# Mutating a nanobody against a peptidase C39-like domain

The target is a peptidase C39-like domain-containing protein from Alphaproteobacteria.

Target sequence: MTPQKQLIEHDPENDKWGDCQRTCVAVILDMHASDVPHFCDMSPNRGDKRPWTQQQDEFLASLGYAATTFAYHSSLSFDEVMELTSRQNAKTPMILLGKSNLGCNHVVVVLDGEIACDPSGNGIVGPCIEGTWELTVLAVRS

Starting nanobody (numbered sequentially, as is the target): QVQLQESGGGLVQAGGSLRLSCAASGSTLSFYYMGWYRQAPGKQREFVAISIGEYTYYAGSVKGRFTISRDNAKNTVYLQMNSLEPEDTAVYYCNVRSRYGNYWGQGTQVTVSA

Predicted structure:
Amino acid sequence: MTPQKQLIEHDPENDKWGDCQRTCVAVILDMHASDVPHFCDMSPNRGDKRPWTQQQDEFLASLGYAATTFAYHSSLSFDEVMELTSRQNAKTPMILLGKSNLGCNHVVVVLDGEIACDPSGNGIVGPCIEGTWELTVLAVRS
Amino acid sequence: QVQLQESGGGLVQAGGSLRLSCAASGSTLSFYYMGWYRQAPGKQREFVAISIGEYTYYAGSVKGRFTISRDNAKNTVYLQMNSLEPEDTAVYYCNVRSRYGNYWGQGTQVTVSA
């Protein structure tokens, strides 16, 4: 698993939508980010209008993977989330959703209770804007 | 399902004002991204204003003339448009977003006559 930086910085005023989600998927799957679709491109002029989760699920299925997401209450601190998941999912990389230091939803790759890849470098300072933490595991389909 | 109800469009003379409203209804959802886009005939849909959490953002062409605001209790976003110019003529679209949803209104026509 090799760290990567996101290819597109989040800049809504210029219709640029950060691609941290696909970059985290690429890191976990040992792929280059440019080979993973930008699921979360929110441009009104984008051709693919399906929900981003459907786009991700179809891409993952084509590679024999499925995503499973666990949500946690905002009363847990960042350290508590990291410790809880490292004890339950050691050696399994996961995608953590929280809020970055820019105040936007952001995802990072976590492994063994530590951030293994931060596509933007902006960190995670709290639960996501919607008020939860999310952890996503990419698992081989049976 | 989320439904968006836009209102407040119409015909106005240059220099006038309009206030657009967009109410989101449906399942219990938190929307942290609420905003407005517009599309003139023959052009791509373009950004006007967006409210993200506690922050607001504006296209350069509307800064100082347009004001976005929201009422979170009603899941409603507003666009106050002042000092309107003929170049503001477009269909205005409401857009609301969450982690798992991206919803667009059907649009409301704004026409600014000279």
């Amino acid at each position: 698993m090799t760290p990567q930086k996101q290819l597109i910085e989040h800049d809504p005023e210029n219709d640029k939508w950060g691609d941290c989600q696909r970059t985290c998927v690429a890191v976990i799957l040992d792929m280059h980010a440019s080979d993973v679709p930008h699921f979360c491109d929110m441009s009104p002029n984008r051709g693919d209008k399906r929900p981003w989760t459907q786009q991700q699920d179809e891409f993952l299925a084509s590679l024999g993977y499925a995503a499973t997401t666990f949500a946690y209450h905002s009363s847990l601190s960042f350290d508590e989330v990291m410790e809880l998941t490292s004890r339950q999912n050691a050696k399994t990389p996961m995608i953590l959703l929280g809020k970055s230091n820019l105040g936007c939803n952001h995802v990072v790759v976590v492994l063994d209770g530590e951030i293994a890849c931060d596509p933007s470098g902006n960190g995670i300072v709290g639960p996501c804007i919607e008020g939860t933490w999310e952890l996503t595991v990419l698992a081989v389909r049976s | 399902q989320v439904q968006l109800q836009e209102s407040g469009g119409g015909l106005v003379q240059a220099g006038g004002s309009l206030r657009l409203s967009c109410a989101a209804s449906g399942s219990t959802l938190s929307f942290y991204y609420m905003g407005w886009y517009r599309q003139a005939p023959g052009k791509q849909r373009e950004f006007v204003a967006i409210s993200i959490g506690e922050y607001t953002y504006y296209a350069g062409s509307v800064k100082g003339r347009f004001t976005i605001s929201r009422d979170n209790a009603k899941n409603t976003v507003y666009l106050q448009m002042n000092s309107l110019e003929p170049e503001d003529t477009a269909v205005y679209y409401c857009n609301v977003r969450s982690r798992y949803g991206n919803y667009w209104g059907q649009g409301t026509q704004v026409t600014v006559s000279a």

All structures and outcomes here are model predictions, and none has been checked by experiment.

## Round 1: I50E, Y57W, Y58R, R97K

In the binder's CDR2, I50 grazes target W17, while Y57 rests on target E13 and Y58 brushes it. In CDR3, R97 lies against target M42 and hydrogen-bonds to its backbone.

Together, the mutations are predicted to make the nanobody bind far worse. The model cannot place it reliably, so there are no new contacts to read. A charge beside the target's tryptophan may be costly, but any of the four changes could be responsible.

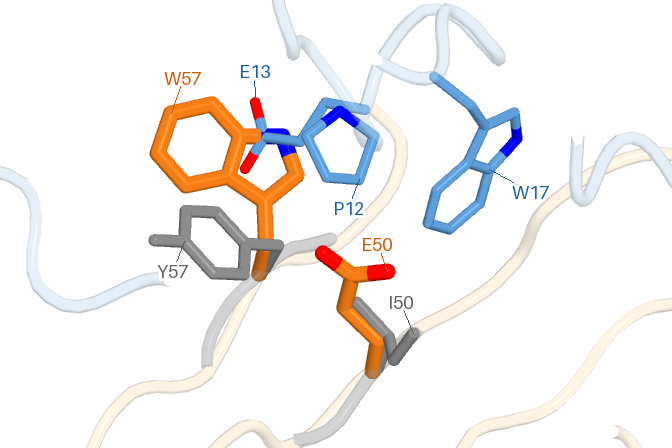
Y57W and I50E, laid onto the earlier design's pose near target P12, E13 and W17, with old side chains gray, new ones orange and target residues blue. Each close-up shows one of several predicted models, with close polar atoms joined by dashes; the text follows the consensus of the predictions, so the two can differ.

## Round 2: Y32W

Binder Y32, in CDR1, sits against target I129 and E130.

With Y32W, the binder is a much weaker predicted hit than the starting design, and no trustworthy pose emerges. Since this is a lone mutation, a reasonable inference is that the larger indole ring does not fit here.

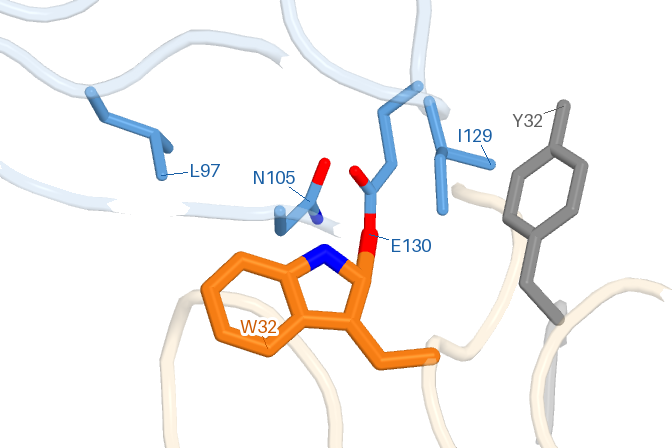
Y32W with target L97, N105, I129 and E130.

## Round 3: Y32A

The same tyrosine, resting on target I129 and E130, is cut back to a methyl group.

Predicted binding improves, and Y32A becomes the best design so far. Alanine still reaches both target residues, and binder Y55 gains contact with target G103. The ring was apparently unnecessary, and removing it may let the neighboring loops settle closer.

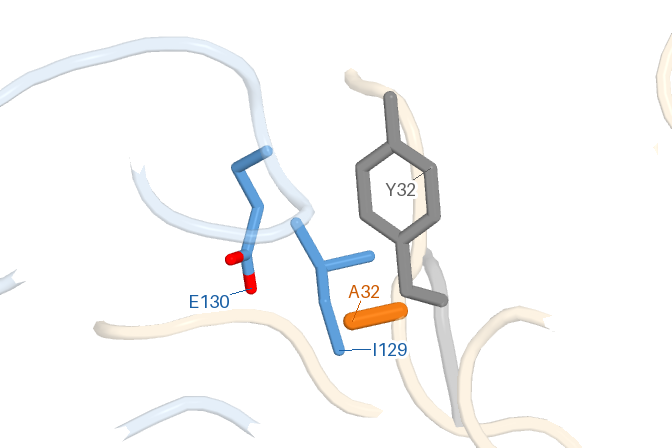
Y32A beside target I129 and E130.

## Round 4: A32Y, Y33G, R97Q, Y100T

Binder A32 touches target I129 and E130, Y33 lies on W17 and M42, and R97 holds the M42 backbone. Binder Y100 contacts target W52 and T53 and hydrogen-bonds to E134.

Applied to the best design so far, this set strongly disfavors binding in the model, which finds no dependable pose. It undoes the helpful alanine and strips out two aromatic contacts, all plausible costs that cannot be separated here.

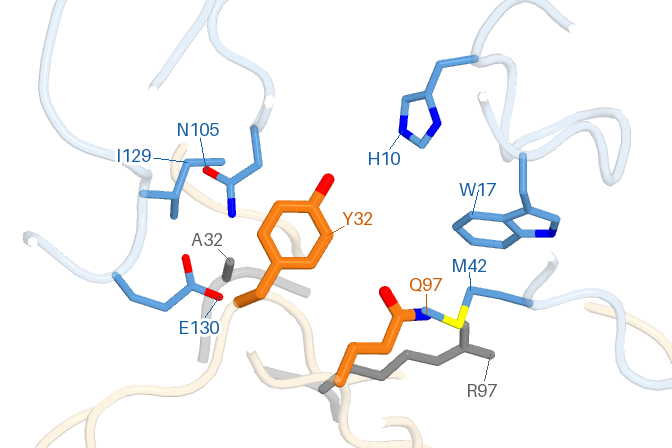
A32Y and R97Q among target W17, M42, I129 and E130.

## Round 5: Y55I

Binder Y55, in CDR2, leans on target L102 and G103 and hydrogen-bonds to the L102 backbone.

Y55I is expected to make the nanobody bind about the same, and it is not kept. Isoleucine retains only the G103 contact, which suggests that the tyrosine's ring and hydrogen bond contribute little overall.

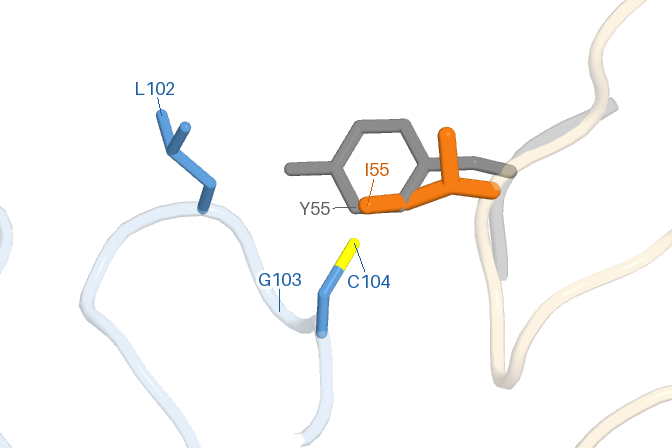
Y55I next to target L102, G103 and C104.

## Round 6: R97Y

Binder R97 covers target M42 and donates a hydrogen bond to its backbone.

The R97Y binder is a weaker predicted hit than the best design so far. Tyrosine contacts target M42 and W52 but gives up the hydrogen bond. Binder R99 also loses its backbone hydrogen bond to target E130, and Y100 stops packing against T53 and E134. With these neighbors, the ring seems to unsettle the rest of CDR3.

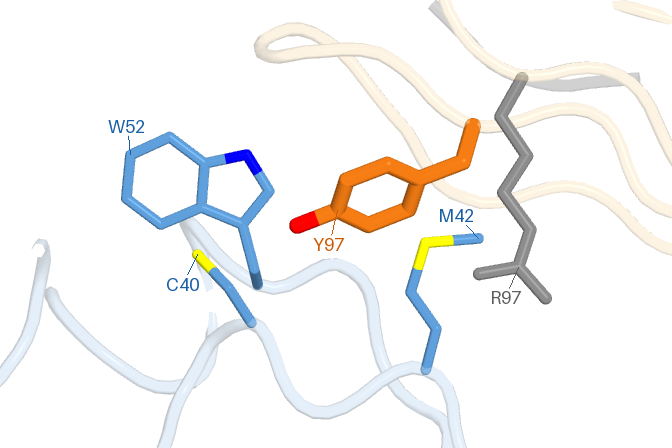
R97Y with target C40, M42 and W52.

## Round 7: Y57R, Y58F, R97T, S98G

Binder Y57 lies across target P12 and E13, with Y58 just reaching E13. Binder R97 is bonded to the target M42 backbone, and S98 skims E130.

Computed binding suffers badly, and the pose becomes too uncertain to interpret. Threonine is probably too short to replace the arginine, and glycine may loosen CDR3, but neither is tested alone.

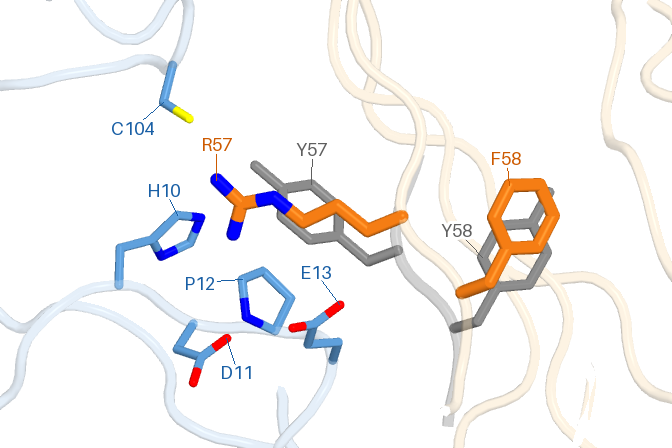
Y57R and Y58F near target H10, P12 and E13.

## Round 8: A32Y, Y33R, R97Q, G101S

Binder A32 meets target I129 and E130, Y33 covers W17 and M42, and R97 also holds M42. Binder G101 has no persistent contact with the target.

These mutations are predicted to disfavor binding heavily, again without a credible pose. The set shares A32Y and R97Q with round 4 and likewise removes the ring at binder position 33, so the same suspects remain.

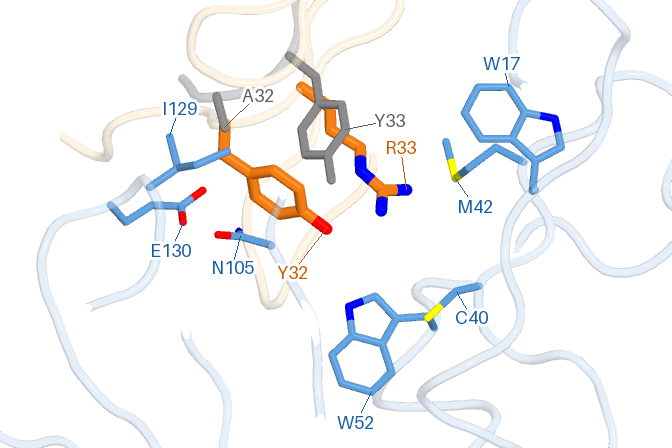
A32Y and Y33R amid target W17, M42, I129 and E130.

## Round 9: S30G, Y55P, R97Y, Y100W

Binder S30 only brushes target E130, while Y55 contacts L102 and G103. Binder R97 holds target M42, and Y100 engages W52, T53 and E134.

The combination is predicted to make the nanobody bind better, and all four mutations join Y32A in the best design so far.

Binder P55 now rests on target L102 and C104, Y97 on M42 and W100 on E130, while G30 remains peripheral. Binder I50 gains target P12, and I52 gains H10 and C104. Meanwhile binder A32 eases away from I129 and E130, and Q44 leaves target N45. The binder appears to shift toward its CDR2 side, perhaps helped by proline stiffening that loop. No single mutation can take the credit, and R97Y, unfavorable alone, evidently depends on context.

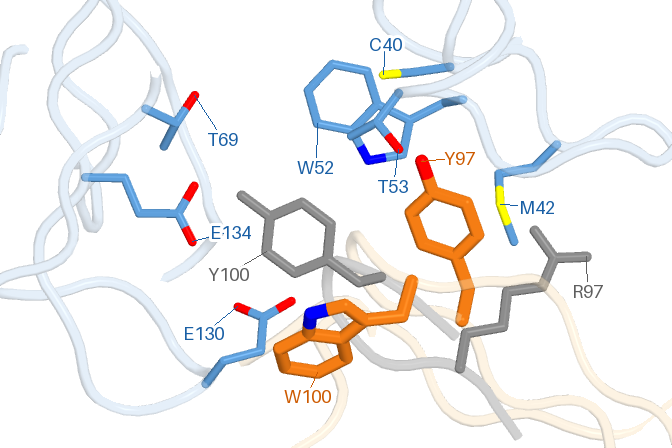
Y100W and R97Y with target M42, W52, T53, E130 and E134.

## Round 10: A32R, Y33F, E54I, Y97F

Binder A32 now sits at the edge of target N105, I129 and E130. Binder Y33 hydrogen-bonds to target H10 and lies on W17 and M42, E54 pairs backbone to backbone with G103, and Y97 rests on M42.

This variant is a much weaker predicted hit than the best design so far. Yet R32 forms a salt bridge with target E130, I54 keeps the backbone pairing, F33 touches H10, W17 and M42, and F97 touches C40, M42 and W52. The Y33 hydrogen bond and W100's contact with E130 disappear. The contacts do not explain so large a drop, though bulk at position 32 is again a suspect.

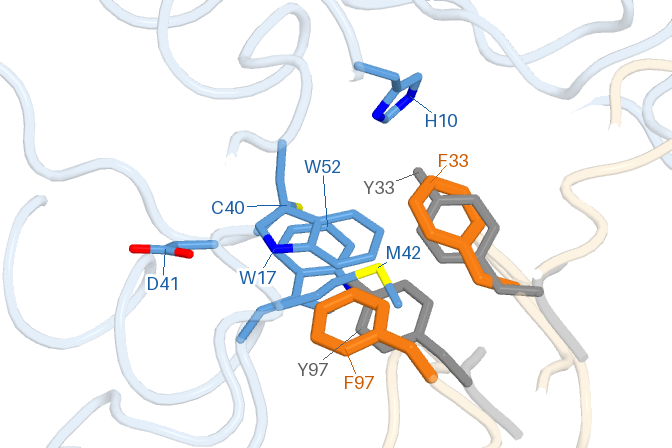
Y33F and Y97F against target H10, W17, C40, M42 and W52.

## Round 11: G30Y, Y33F, I50L, Y58M

Binder G30 and Y58 lie at the fringe, by target E130 and E13 respectively. Binder Y33 engages target H10, W17 and M42, and I50 sits on P12 and W17.

Predicted binding is essentially unaffected, and the set is not adopted. Y30 and M58 stay peripheral, L50 keeps the isoleucine's partners, and F33 contacts H10 and M42. Binder Y57 picks up target H10 as I52 loses it, and W100 leaves E130. Conservative swaps and fringe changes seem tolerated, so Y33F alone is unlikely to explain round 10.

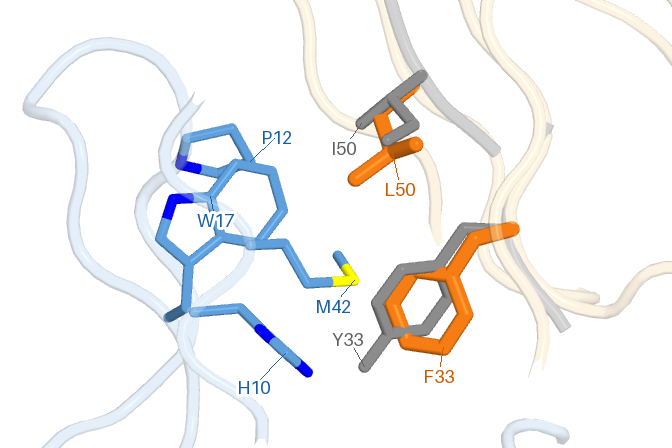
Y33F and I50L near target H10, P12, W17 and M42.

## Round 12: G53L

Binder G53, in CDR2, makes only glancing contact with target G103 and I129.

Applied to the best design so far, G53L sharply disfavors predicted binding and leaves no reliable pose. The glycine may matter because it leaves room, or because it allows backbone angles that other residues resist.

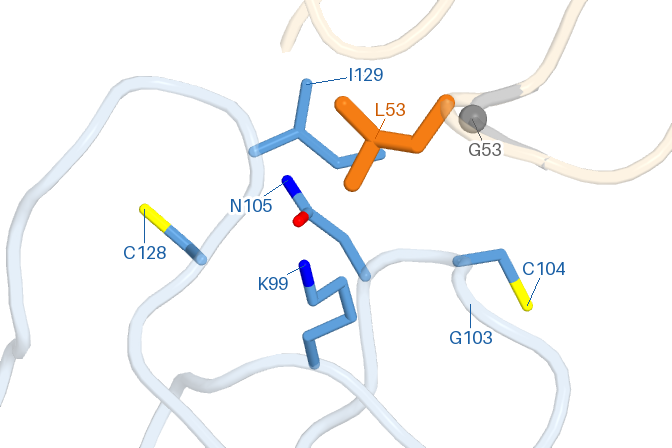
G53L, laid onto the earlier design's pose, beside target G103, C104, N105 and I129.

## Round 13: G30S, A32Y, Y97Q, N102D

Binder G30 and A32 lie lightly by target E130, with A32 also near N105 and I129. Binder Y97 rests on target M42, which N102 just reaches.

The mutations are expected to make the nanobody bind far worse. S30 stays marginal, Y32 meets target N105, Q97 still touches M42, and D102 forms a salt bridge with target R46, while W100 loses E130. Restored bulk at position 32 or the missing ring at 97 could be responsible. As in round 10, a new salt bridge does not rescue the set.

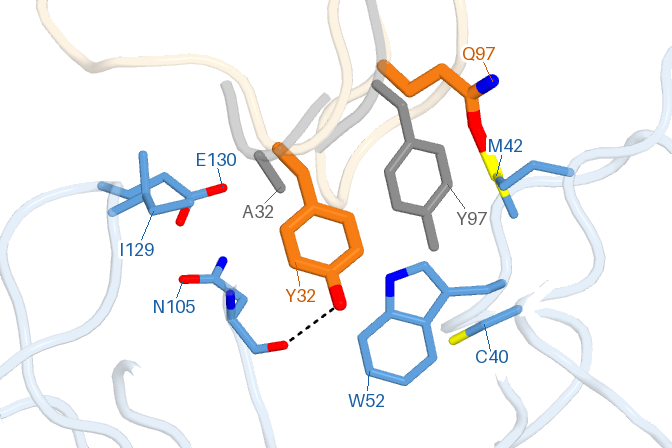
A32Y and Y97Q with target M42, W52, N105, I129 and E130.

## Round 14: P55R

Binder P55 nestles against target L102 and C104.

With P55R, the binder is a far weaker predicted hit than the best design so far, and the model cannot settle on a pose. Tyrosine, isoleucine and proline have all been accommodated here, so a flexible, charged side chain probably suits this largely nonpolar patch poorly.

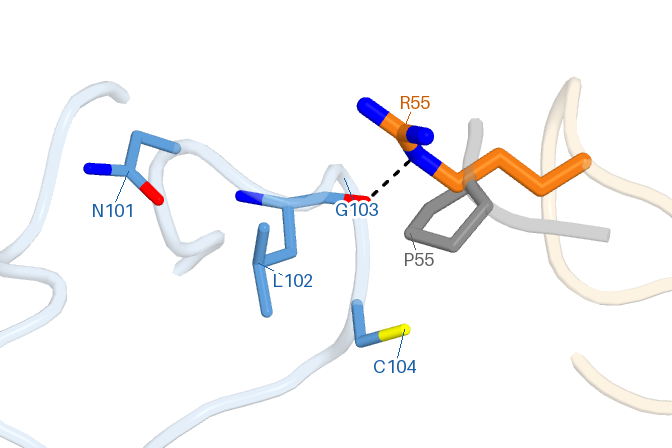
P55R by target N101, L102, G103 and C104.

## Round 15: G53N

Binder G53, just within reach of target G103 and I129, becomes a polar residue that often fits turns.

Modelled binding suffers greatly. N53 contacts target I129, and binder A32, R45 and Y57 gain contacts too. However, binder E54 loses its backbone hydrogen bond to target G103, Y33 leaves W17, and I50 leaves P12. The added side chain seems to push CDR2 out of position.

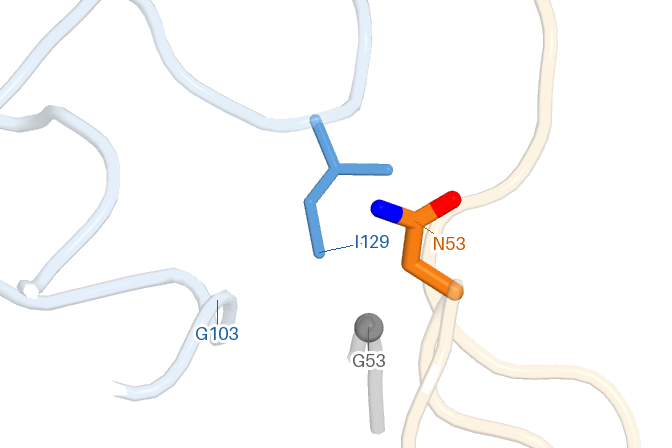
G53N with target G103 and I129.

## Round 16: I52L

Binder I52, in CDR2, contacts target H10 and C104.

Applied to the best design so far, I52L favors binding in the model and is carried forward. Leucine keeps H10 but not C104. Binder P55 trades target L102 for G103, Y33 leaves W17, and W100 leaves E130. These contacts do not account for the gain, though moving the side-chain branch away from the backbone may relax the loop.

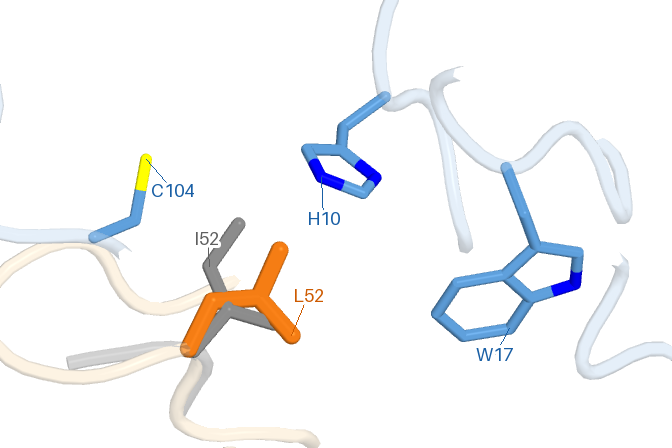
I52L near target H10, W17 and C104.

## Round 17: G53A

Binder G53 still skims target G103 and I129, and alanine adds just a methyl group.

G53A is predicted to make the nanobody bind far worse. A53 touches target I129, and binder R45, L52 and R99 gain interactions. But binder E54 and P55 both lose target G103, including the backbone hydrogen bond. With leucine, asparagine and alanine all costly, the likely requirement is no side chain at all.

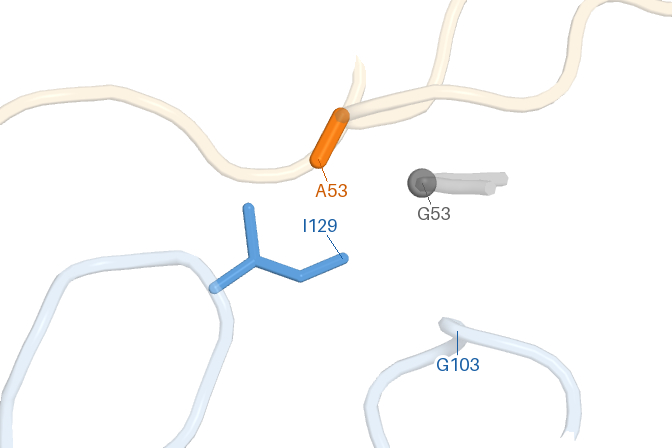
G53A beside target G103 and I129.

## Round 18: Y57R, Y58L, N95L, S98N

Binder Y57 rests on target P12. Binder Y58 only grazes target E13, N95 grazes M42, and S98 grazes W52 and E130.

This variant is a weaker predicted hit than the best design so far and is set aside. R57 keeps P12, L58 stays marginal, L95 contacts M42, and N98 touches E130 and makes a backbone hydrogen bond to W52. Binder A32, Y33 and Q44 also gain interactions. The contacts leave the decline unexplained, although arginine may cover a proline less well than an aromatic ring does.

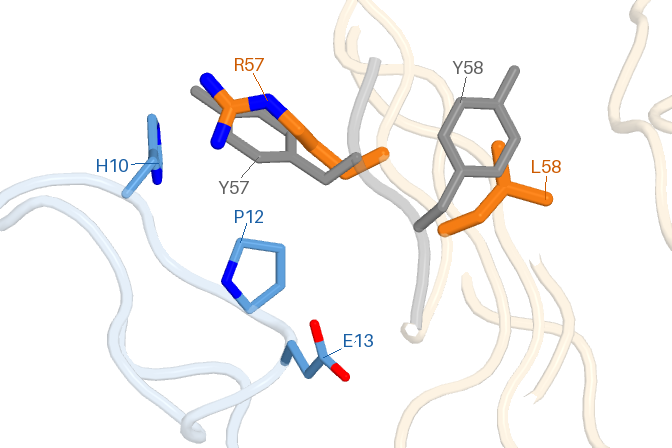
Y57R and Y58L near target H10, P12 and E13.

## The overall best design

The best design comes from round 16 and carries S30G, Y32A, I52L, Y55P, R97Y and Y100W. It is predicted to bind far better than the starting nanobody, with a confidently modelled interface.

Final sequence: QVQLQESGGGLVQAGGSLRLSCAASGSTLGFAYMGWYRQAPGKQREFVAISLGEPTYYAGSVKGRFTISRDNAKNTVYLQMNSLEPEDTAVYYCNVYSRWGNYWGQGTQVTVSA

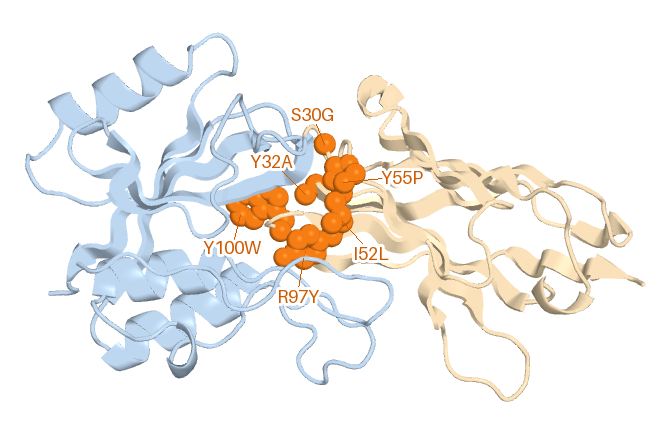
The final complex, with the target pale blue, the binder pale orange and side chains that differ from the start as orange spheres.

## What this target wants from a binder

The predictions favor a closely fitted, mostly nonpolar CDR2. Binder F47, I50 and Y57 surround target P12, with F47 also on E13, I50 on W17 and L52 on H10. Glycine at binder position 53 appears to let E54 pair with the target G103 backbone, while P55 covers G103 and C104.

Aromatic side chains carry much of the remainder. Binder Y33 and Y97 lie on target M42, Y97 also reaches W52, and framework Y37 and W104 meet P44. Binder R99 lies along target W52 and T53 and forms a salt bridge with E134, though it is never varied. Y97 and W100 are supported only as part of the round 9 combination.

The predictions also favor a small residue at binder position 32 and appear permissive at 30 and 58. They argue against any side chain at 53, arginine at 55 and, less directly, losing the ring at 33. Extra contacts or salt bridges alone are a poor guide, since several variants gain them and still have weaker predicted binding.